Designing a minibinder against a Shewanella LexA family protein

The target is a LexA family protein from Shewanella: MIRTLRQHFYLNDSINIASDYSELRTNLDDLLVLHPCATWFGVAQGDSMQDEGIYDRDILIIDRQVNALQGAVIVAQLNGEFICKIFDKKRRMLLSANPQYHAVPIRDCDTFSVEGIVIRSVRMHFKSSLQGLWSCTP

The starting design is a 64-residue minibinder: SKNEEKVEKAFKILKEAKKNKRKPSTSEIILVLILLLEADKLTEESIKKINEESGGVKVFKIKN

The predicted pose of the binder on its target:
């Protein structure tokens, strides 16, 4: 593993990075998903969670089986809308990871349901090519 | 157009999984979402279609 970290650190090194990863024999589904039968997907809209590393148009992987503990990044329905916030369960508050947004109380008159926690996010930095490396068609 | 090809490929992925009587994998769902996002075609209508075609996979937009 130390050799692998050094090779990763030197991105222009032509030595066998792919060989090191082939020994894991793990597909990306196994790395991204904890409970396959209890997993939902969301697409983030807005900027209120940037300090948690969640940006507009990021893909969120949501686990519905893990309990939402104090301070978890949750996806919830609040009054019919899906939202992503930090769960302040003790104070019944929804916190943003952006100082421009104020904490929002969960009021007794609200319809509120925790749908799951965010376990992974995927951010695209480079547009897909429909030809070449992305071809999965036989 | 390139955007139309992305949309077509995204739904082909879902149709192939359904044809083979399996749920799409996480990687397949993420690729579907990537293609639709890049084509600017991730809409309420396309989300409904994903949820219908994927055999119980739940996809939604998250506000905030």
């Amino acid at each position: 593993m130390i050799r692998t970290l050094r090779q990763h650190f030197y991105l222009n090194d032509s030595i066998n990075i792919a060989s090191d990863y082939s020994e894991l024999r793990t597909n990306l589904d196994d790395l991204l998903v904890l409970h396959p039968c209890a997993t939902w997907f969301g697409v983030a809209q807005g900027d209120s969670m940037q300090d948690e590393g969640i940006y507009d148009r990021d893909i969120l992987i949501i686990d519905r089986q893990v309990n939402a503990l104090q301070g978890a990044v949750i996806v919830a329905q609040l009054n019919g809308e899906f939202i992503c916030k930090i769960f302040d369960k003790k104070r019944r508050m929804l916190l943003s990871a952006n100082p421009q947004y104020h904490a929002v109380p969960i009021r007794d008159c609200d319809t509120f349901s925790v749908e799951g926690i965010v376990i992974r996010s995927v951010r695209m930095h480079f547009k897909s090519s429909l030809q070449g490396l992305w071809s999965c068609t036989p | 157009s390139k955007n139309e090809e992305k949309v077509e490929k995204a739904f082909k992925i879902l149709k192939e999984a359904k044809k083979n009587k399996r749920k799409p994998s996480t990687s397949e769902i993420i690729l579907v979402l990537i293609l639709l996002l890049e084509a600017d075609k991730l809409t309420e209508e396309s989300i409904k279609k994903i949820n219908e075609e994927s055999g119980g996979v739940k996809v939604f937009k998250i506000k905030n």

The binder's C-terminal strand pairs with the target's backbone at Phe41, Val43, Gln45 and Phe82. Its second helix begins at target Asp29, crosses a hydrophobic patch that includes Phe41, Val43 and Ile59, and ends near target Arg57 and Ser128. All structures and binding outcomes here are computed predictions, and experiments might show something different.

1. Binder Lys2, in the first helix, only grazes target Leu130. Is K2M an upgrade over the starting design? No, it is predicted to be a sideways move. Methionine does rest against Leu130, but this peripheral contact seems to add little. The starting sequence remains the working design, the one each new edit is made on.

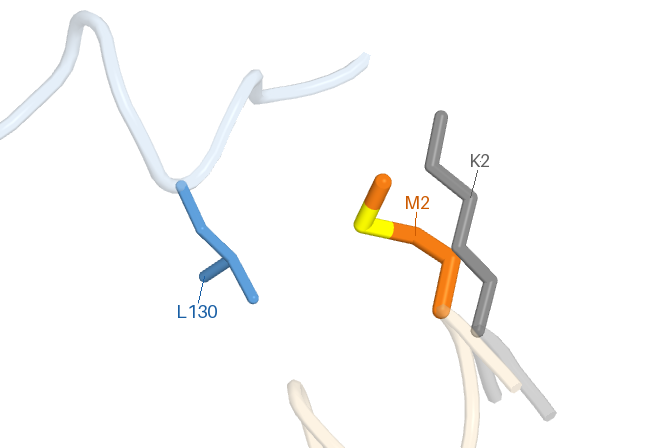
K2M beside target Leu130, with the old side chain gray, the new one orange and the target blue. Dashes in these pictures mark polar contacts in a single prediction; the description keeps to bonds found in a majority of the models.

2. Binder Ser27, early in the second helix, hydrogen-bonds to target Asp29 through both backbone and side chain. Following S27R, how does the variant compare with the working design? It is predicted to bind worse. Arginine forms a salt bridge with Asp29, but the backbone bonds from binder positions 26 and 27 disappear. The charge pair probably cannot replace that close fit, and serine stays.

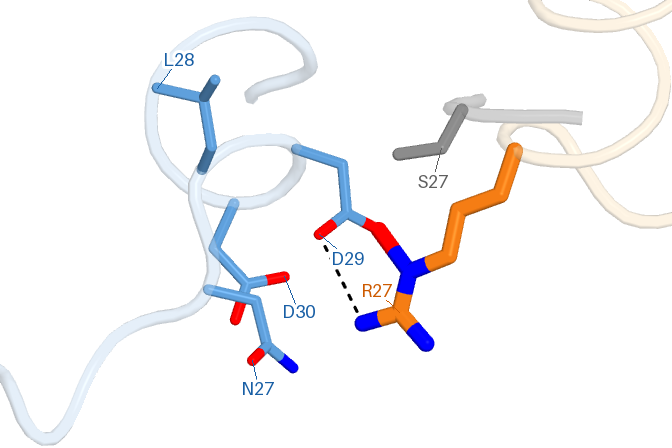
S27R with target Asn27, Leu28, Asp29 and Asp30.

3. The binder's last residue, Asn64, bonds through its backbone to target Gln45 and Ser48. Suppose N64A were introduced: what would happen to binding? It is predicted to improve. Alanine keeps those bonds, adds others to the backbone of target Asp47 and Ser48, and touches Met49. A compact nonpolar side chain may let the tail settle against this loop. N64A enters the working design.

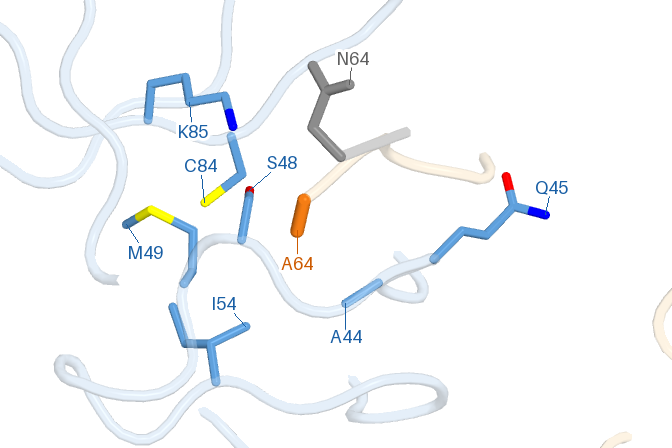
N64A with target Gln45, Ser48, Met49 and their neighbors.

4. Binder Ser27 still holds target Asp29 by hydrogen bonds. Can S27E be regarded as beneficial for engaging the target? No, it is modelled as detrimental and is dropped. Glutamate reaches target Leu28 and keeps the backbone bond to Asp29, but loses the side-chain bond. With either charge faring worse, serine's small hydroxyl appears to be what suits this spot.

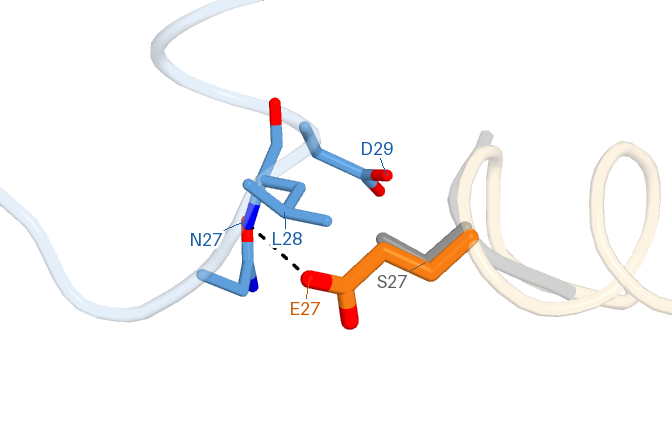
S27E with target Asn27, Leu28 and Asp29.

5. Binder Leu33, midway along the second helix, lies against target Val43 and Ile59. Is L33A an upgrade over the working design? No, it is a large predicted downgrade. Alanine scarcely reaches Ile59, and binder Leu37 loses target Ile59 and Met124. Shortening the side chain likely leaves a hollow over the hydrophobic patch, so leucine stays.

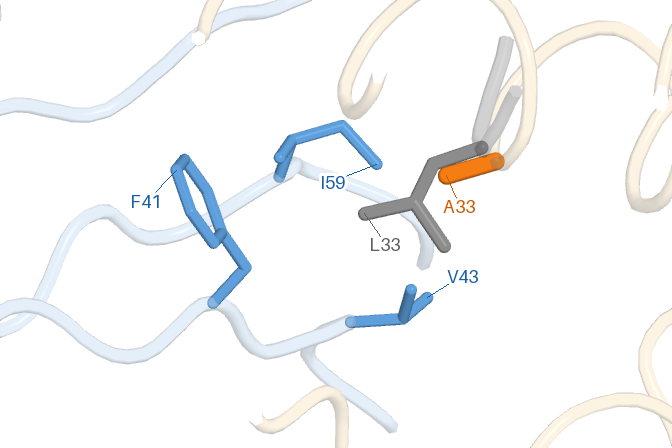
L33A with target Phe41, Val43 and Ile59.

6. Binder Ile29, in the same helix, leans on target Phe41. After I29F, how does binding compare? It is computed to be far worse, and isoleucine is kept. The new ring still meets Phe41, while binder Phe60 loses target Val75. The extra bulk may disturb the strand, though so small a contact change hardly explains the size of the drop.

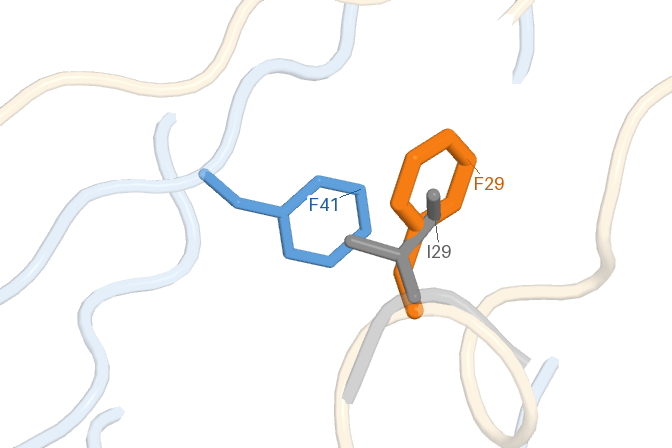
I29F with target Phe41.

7. Binder Val59, in the strand, just brushes target Phe41. What would V59R do to binding? It is expected to weaken it greatly, so valine remains. Arginine reaches target Trp40 and Phe82, but binder Leu33 loses target Val43, and binder Leu37 loses target Ile59 and Met124. Accommodating the long side chain may unseat the helix.

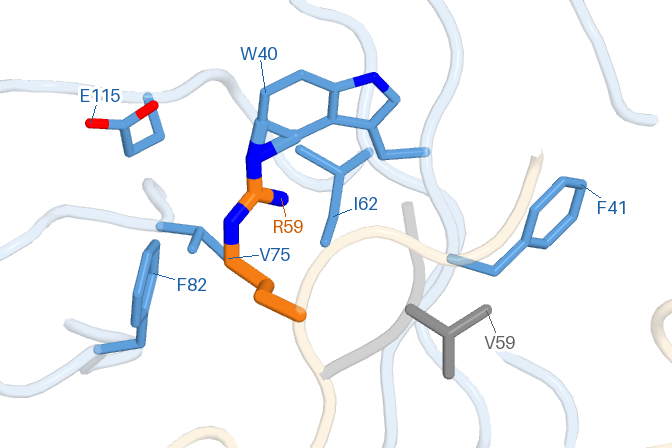
V59R with target Trp40, Phe41, Phe82 and their neighbors.

8. Binder Leu33 covers target Val43 and Ile59. Can L33K be considered beneficial? No, it is predicted to be severely detrimental and is discarded. The variant cannot be placed reliably on the target, so its contacts are unknown. A plausible cause is the cost of burying a charge against nonpolar side chains.

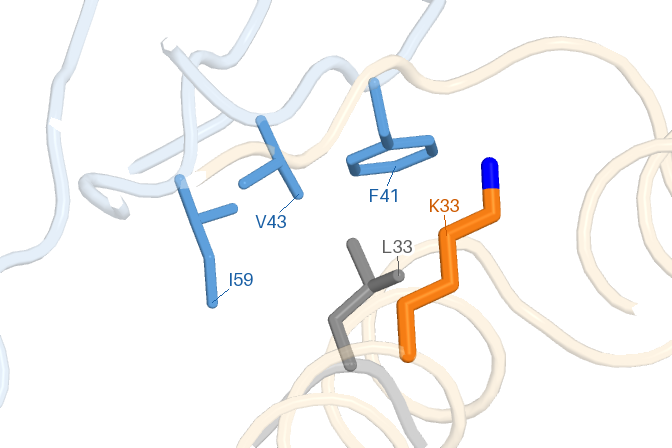
L33K laid onto the earlier design's pose, with target Phe41, Val43 and Ile59.

9. Binder Glu38, late in the second helix, touches target Lys127 and hydrogen-bonds to Ser128. Is E38R an upgrade? No, the prediction is a downgrade, and glutamate stays. Arginine lies against target Lys127 and Leu130 without bonding to Ser128, and binder Glu5 and Lys6 lose Leu130. This target loop probably prefers a hydrogen-bond acceptor, with negative charge near its lysine.

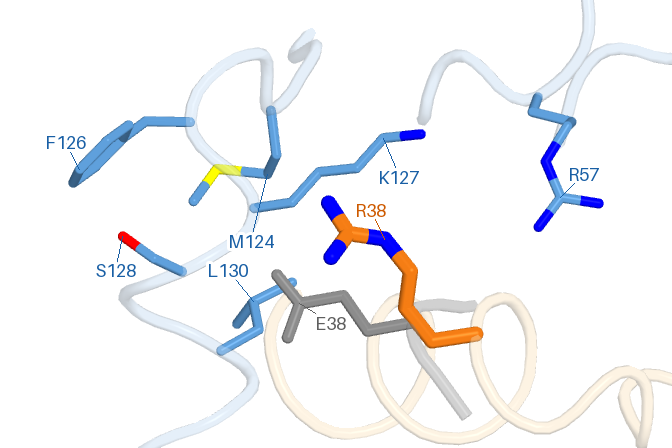
E38R with target Lys127, Ser128, Leu130 and their neighbors.

10. Binder Asp40, in the loop after that helix, makes only glancing contact with target Arg57. Following D40Y, how does the variant compare? It is modelled to bind worse and is set aside. Tyrosine rests on Arg57, while binder Phe60 loses target Ile62 and Val75. Removing a negative charge near the arginine may cost more than the ring supplies.

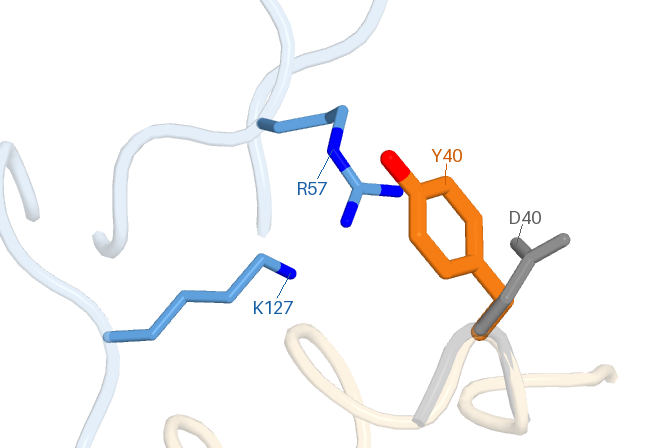
D40Y with target Arg57 and Lys127.

11. Binder Lys61, in the strand, lies along target Gln45. Suppose K61D were made: what would happen? Predicted binding weakens sharply, so lysine is retained. Aspartate gains a hydrogen bond to Gln45, but binder Phe60 parts from target Ile62 and Val75. Aspartate is generally a poor strand former, which may loosen this segment.

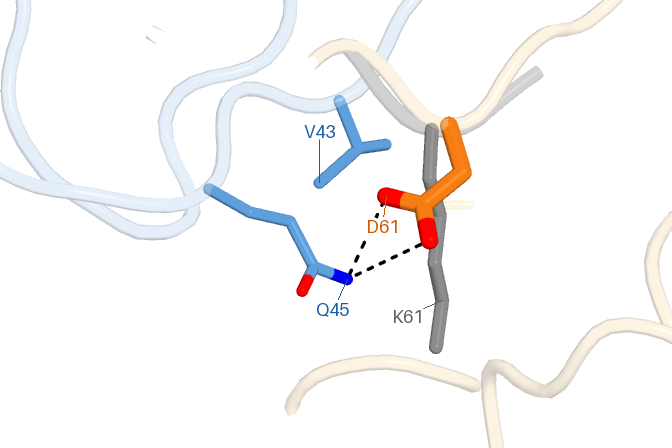
K61D with target Val43 and Gln45.

12. Binder Ile62 nestles among target Gly42, Val75, Phe82, Ile83 and Cys84, its backbone paired with Val43 and Gln45. Can I62R be regarded as beneficial? No, it is computed to be highly detrimental. Arginine loses Gly42, Val75, Phe82 and the backbone pairing with Gln45, bonding to that residue by its side chain instead. The largely nonpolar pocket seems ill suited to a long, charged group, and isoleucine stays.

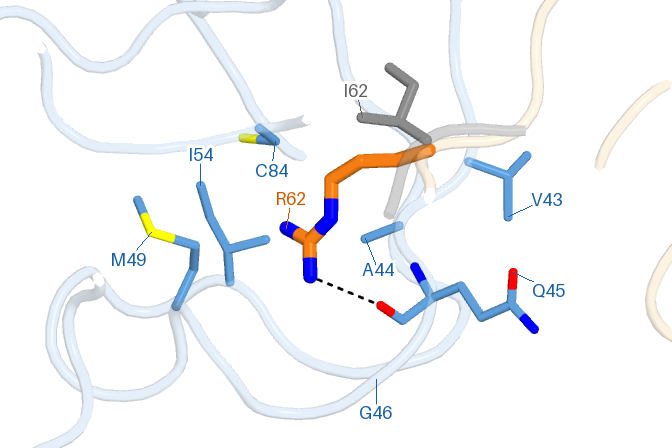
I62R with target Val43, Gln45, Cys84 and their neighbors.

13. Binder Thr26 opens the second helix, touching target Asp29, Val33 and Phe41. Is T26A an upgrade? Yes, it is a predicted upgrade and joins the working design. Alanine keeps the backbone bond to Asp29 and the Phe41 contact, while binder Ile30 picks up target Ile59. Although some other contacts go, a smaller residue that favors helices may seat this one better.

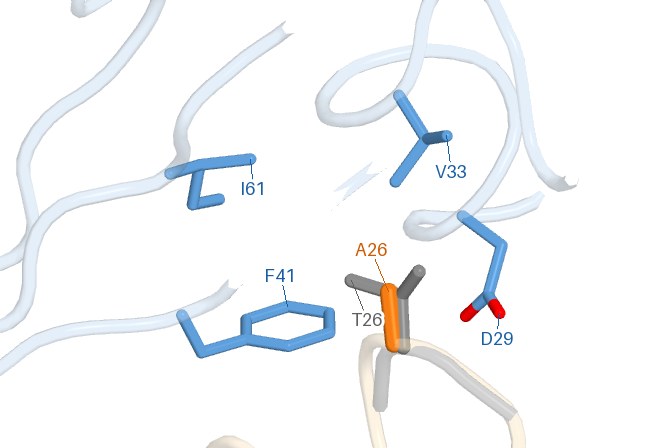
T26A with target Asp29, Val33, Phe41 and Ile61.

14. Binder Ile34, further along the helix, sits against target Met124. Following I34T, how does the variant compare? It is predicted to bind better, and the edit is carried forward. Threonine still meets Met124, while binder Leu37 loses target Ile59 and Met124. These contacts do not explain the gain.

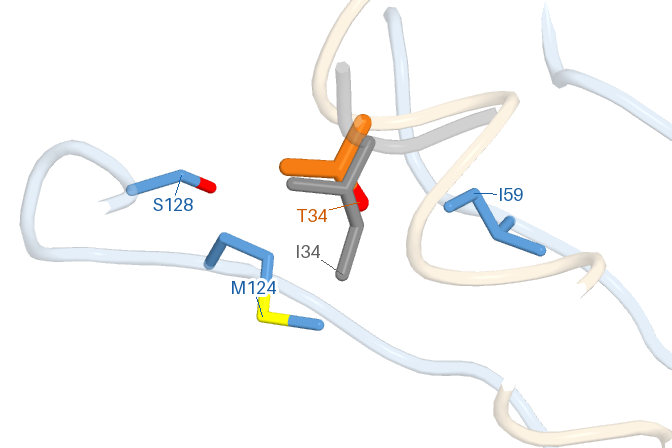
I34T with target Ile59, Met124 and Ser128.

15. Binder Ala64 bonds through its backbone to target Gln45, Asp47 and Ser48. If A64V were introduced, what would happen to binding? Little change is predicted, so alanine stays. Valine adds contact with target Ala44, Gly46, Met49 and Ile54 but gives up the bond to Ser48's backbone. The gains and the loss may roughly cancel.

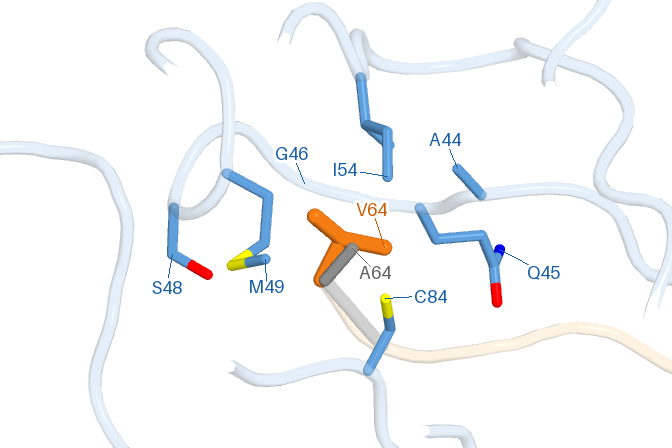
A64V with target Ala44, Gly46, Met49, Ile54 and their neighbors.

16. Binder Leu33 still rests on target Val43 and Ile59. Is L33Y beneficial for engaging the target? No, it is modelled as strongly detrimental and is not kept. Tyrosine retains both contacts and adds target Gly42, but binder Ile30 loses target Val122 and binder Leu37 loses target Val43. Taken with alanine and lysine, this suggests a need for both leucine's size and its nonpolar character.

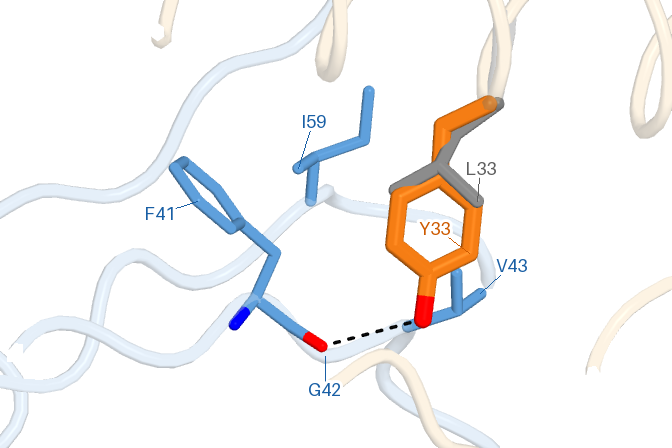
L33Y with target Phe41, Gly42, Val43 and Ile59.

17. Binder Leu37, near the helix's end, touches target Val43 and Arg57 and bonds to the latter through its backbone. Is L37D an upgrade? No, it is a sideways move in predicted binding, and leucine remains. Aspartate trades those contacts for a salt bridge with Arg57, apparently an even exchange at the rim of the patch.

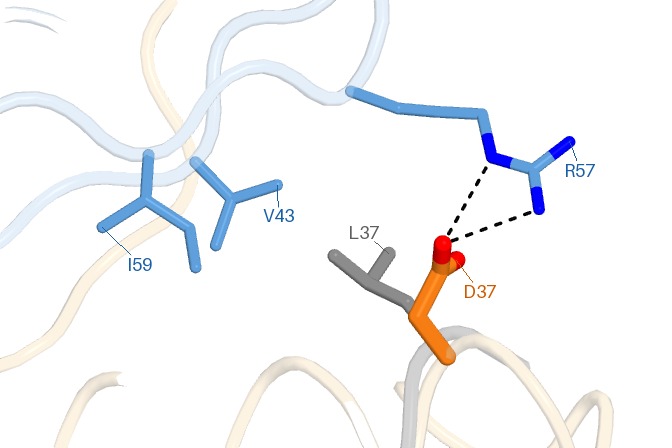
L37D with target Val43, Arg57 and Ile59.

18. Binder Val59 lightly touches target Phe41. After V59W, how does the variant compare with the working design? It is predicted to bind far worse, so valine stays. Tryptophan also only skims Phe41, and binder Ser25 loses a hydrogen bond to target Asp29, which explains little. Since arginine also fared badly, the strand may depend on a compact, beta-branched residue here.

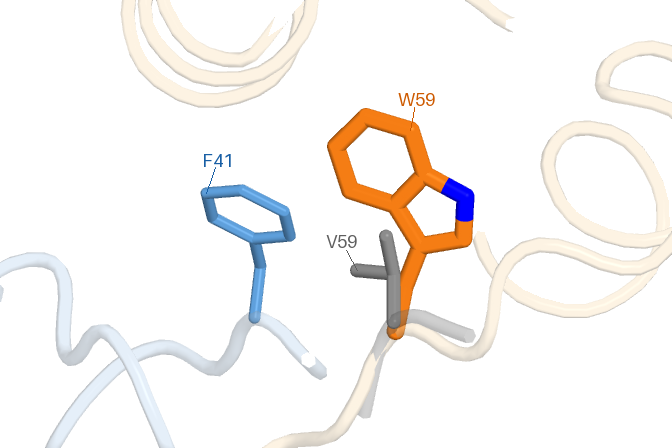
V59W with target Phe41.

The best design overall carries T26A, I34T and N64A. Its interface is modelled with confidence, and it is predicted to bind far better than the start: SKNEEKVEKAFKILKEAKKNKRKPSASEIILVLTLLLEADKLTEESIKKINEESGGVKVFKIKA

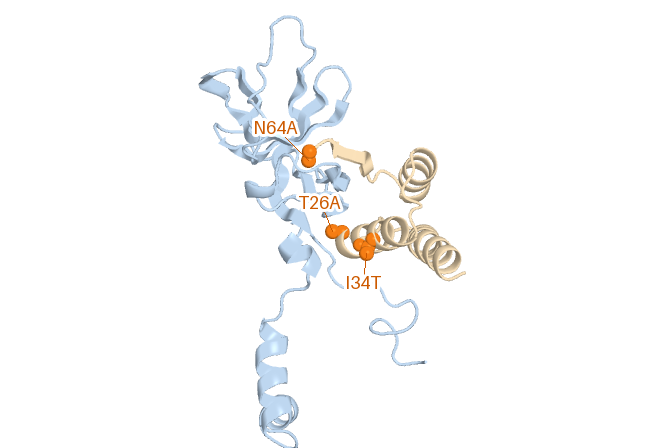
The final complex, with the target pale blue, the binder pale orange and the side chains changed by T26A, I34T and N64A as orange spheres.

For this target, the predictions favor a binder strand paired with the target's backbone, alongside a helix fitted closely to the hydrophobic patch. In the strand, binder Phe60 and Ile62 supply nonpolar packing, compact Val59 matters despite its slight contact, and Lys61 is preferred to aspartate. In the helix, binder Ile29, Ile30 and Leu33 cover the patch with medium-sized aliphatic side chains.

Around that core, the predictions favor small binder residues, Ala26 and Ser27, at target Asp29, and an acidic binder Glu38 at target Ser128. Binder position 34 does better with threonine than isoleucine, 37 accepts leucine or aspartate, and 64 takes alanine or valine. They argue against positive charge at binder positions 33, 38 and 62, long charged side chains at 27 and 59, aromatic rings at 29, 33, 40 and 59, and trimming Leu33 to alanine.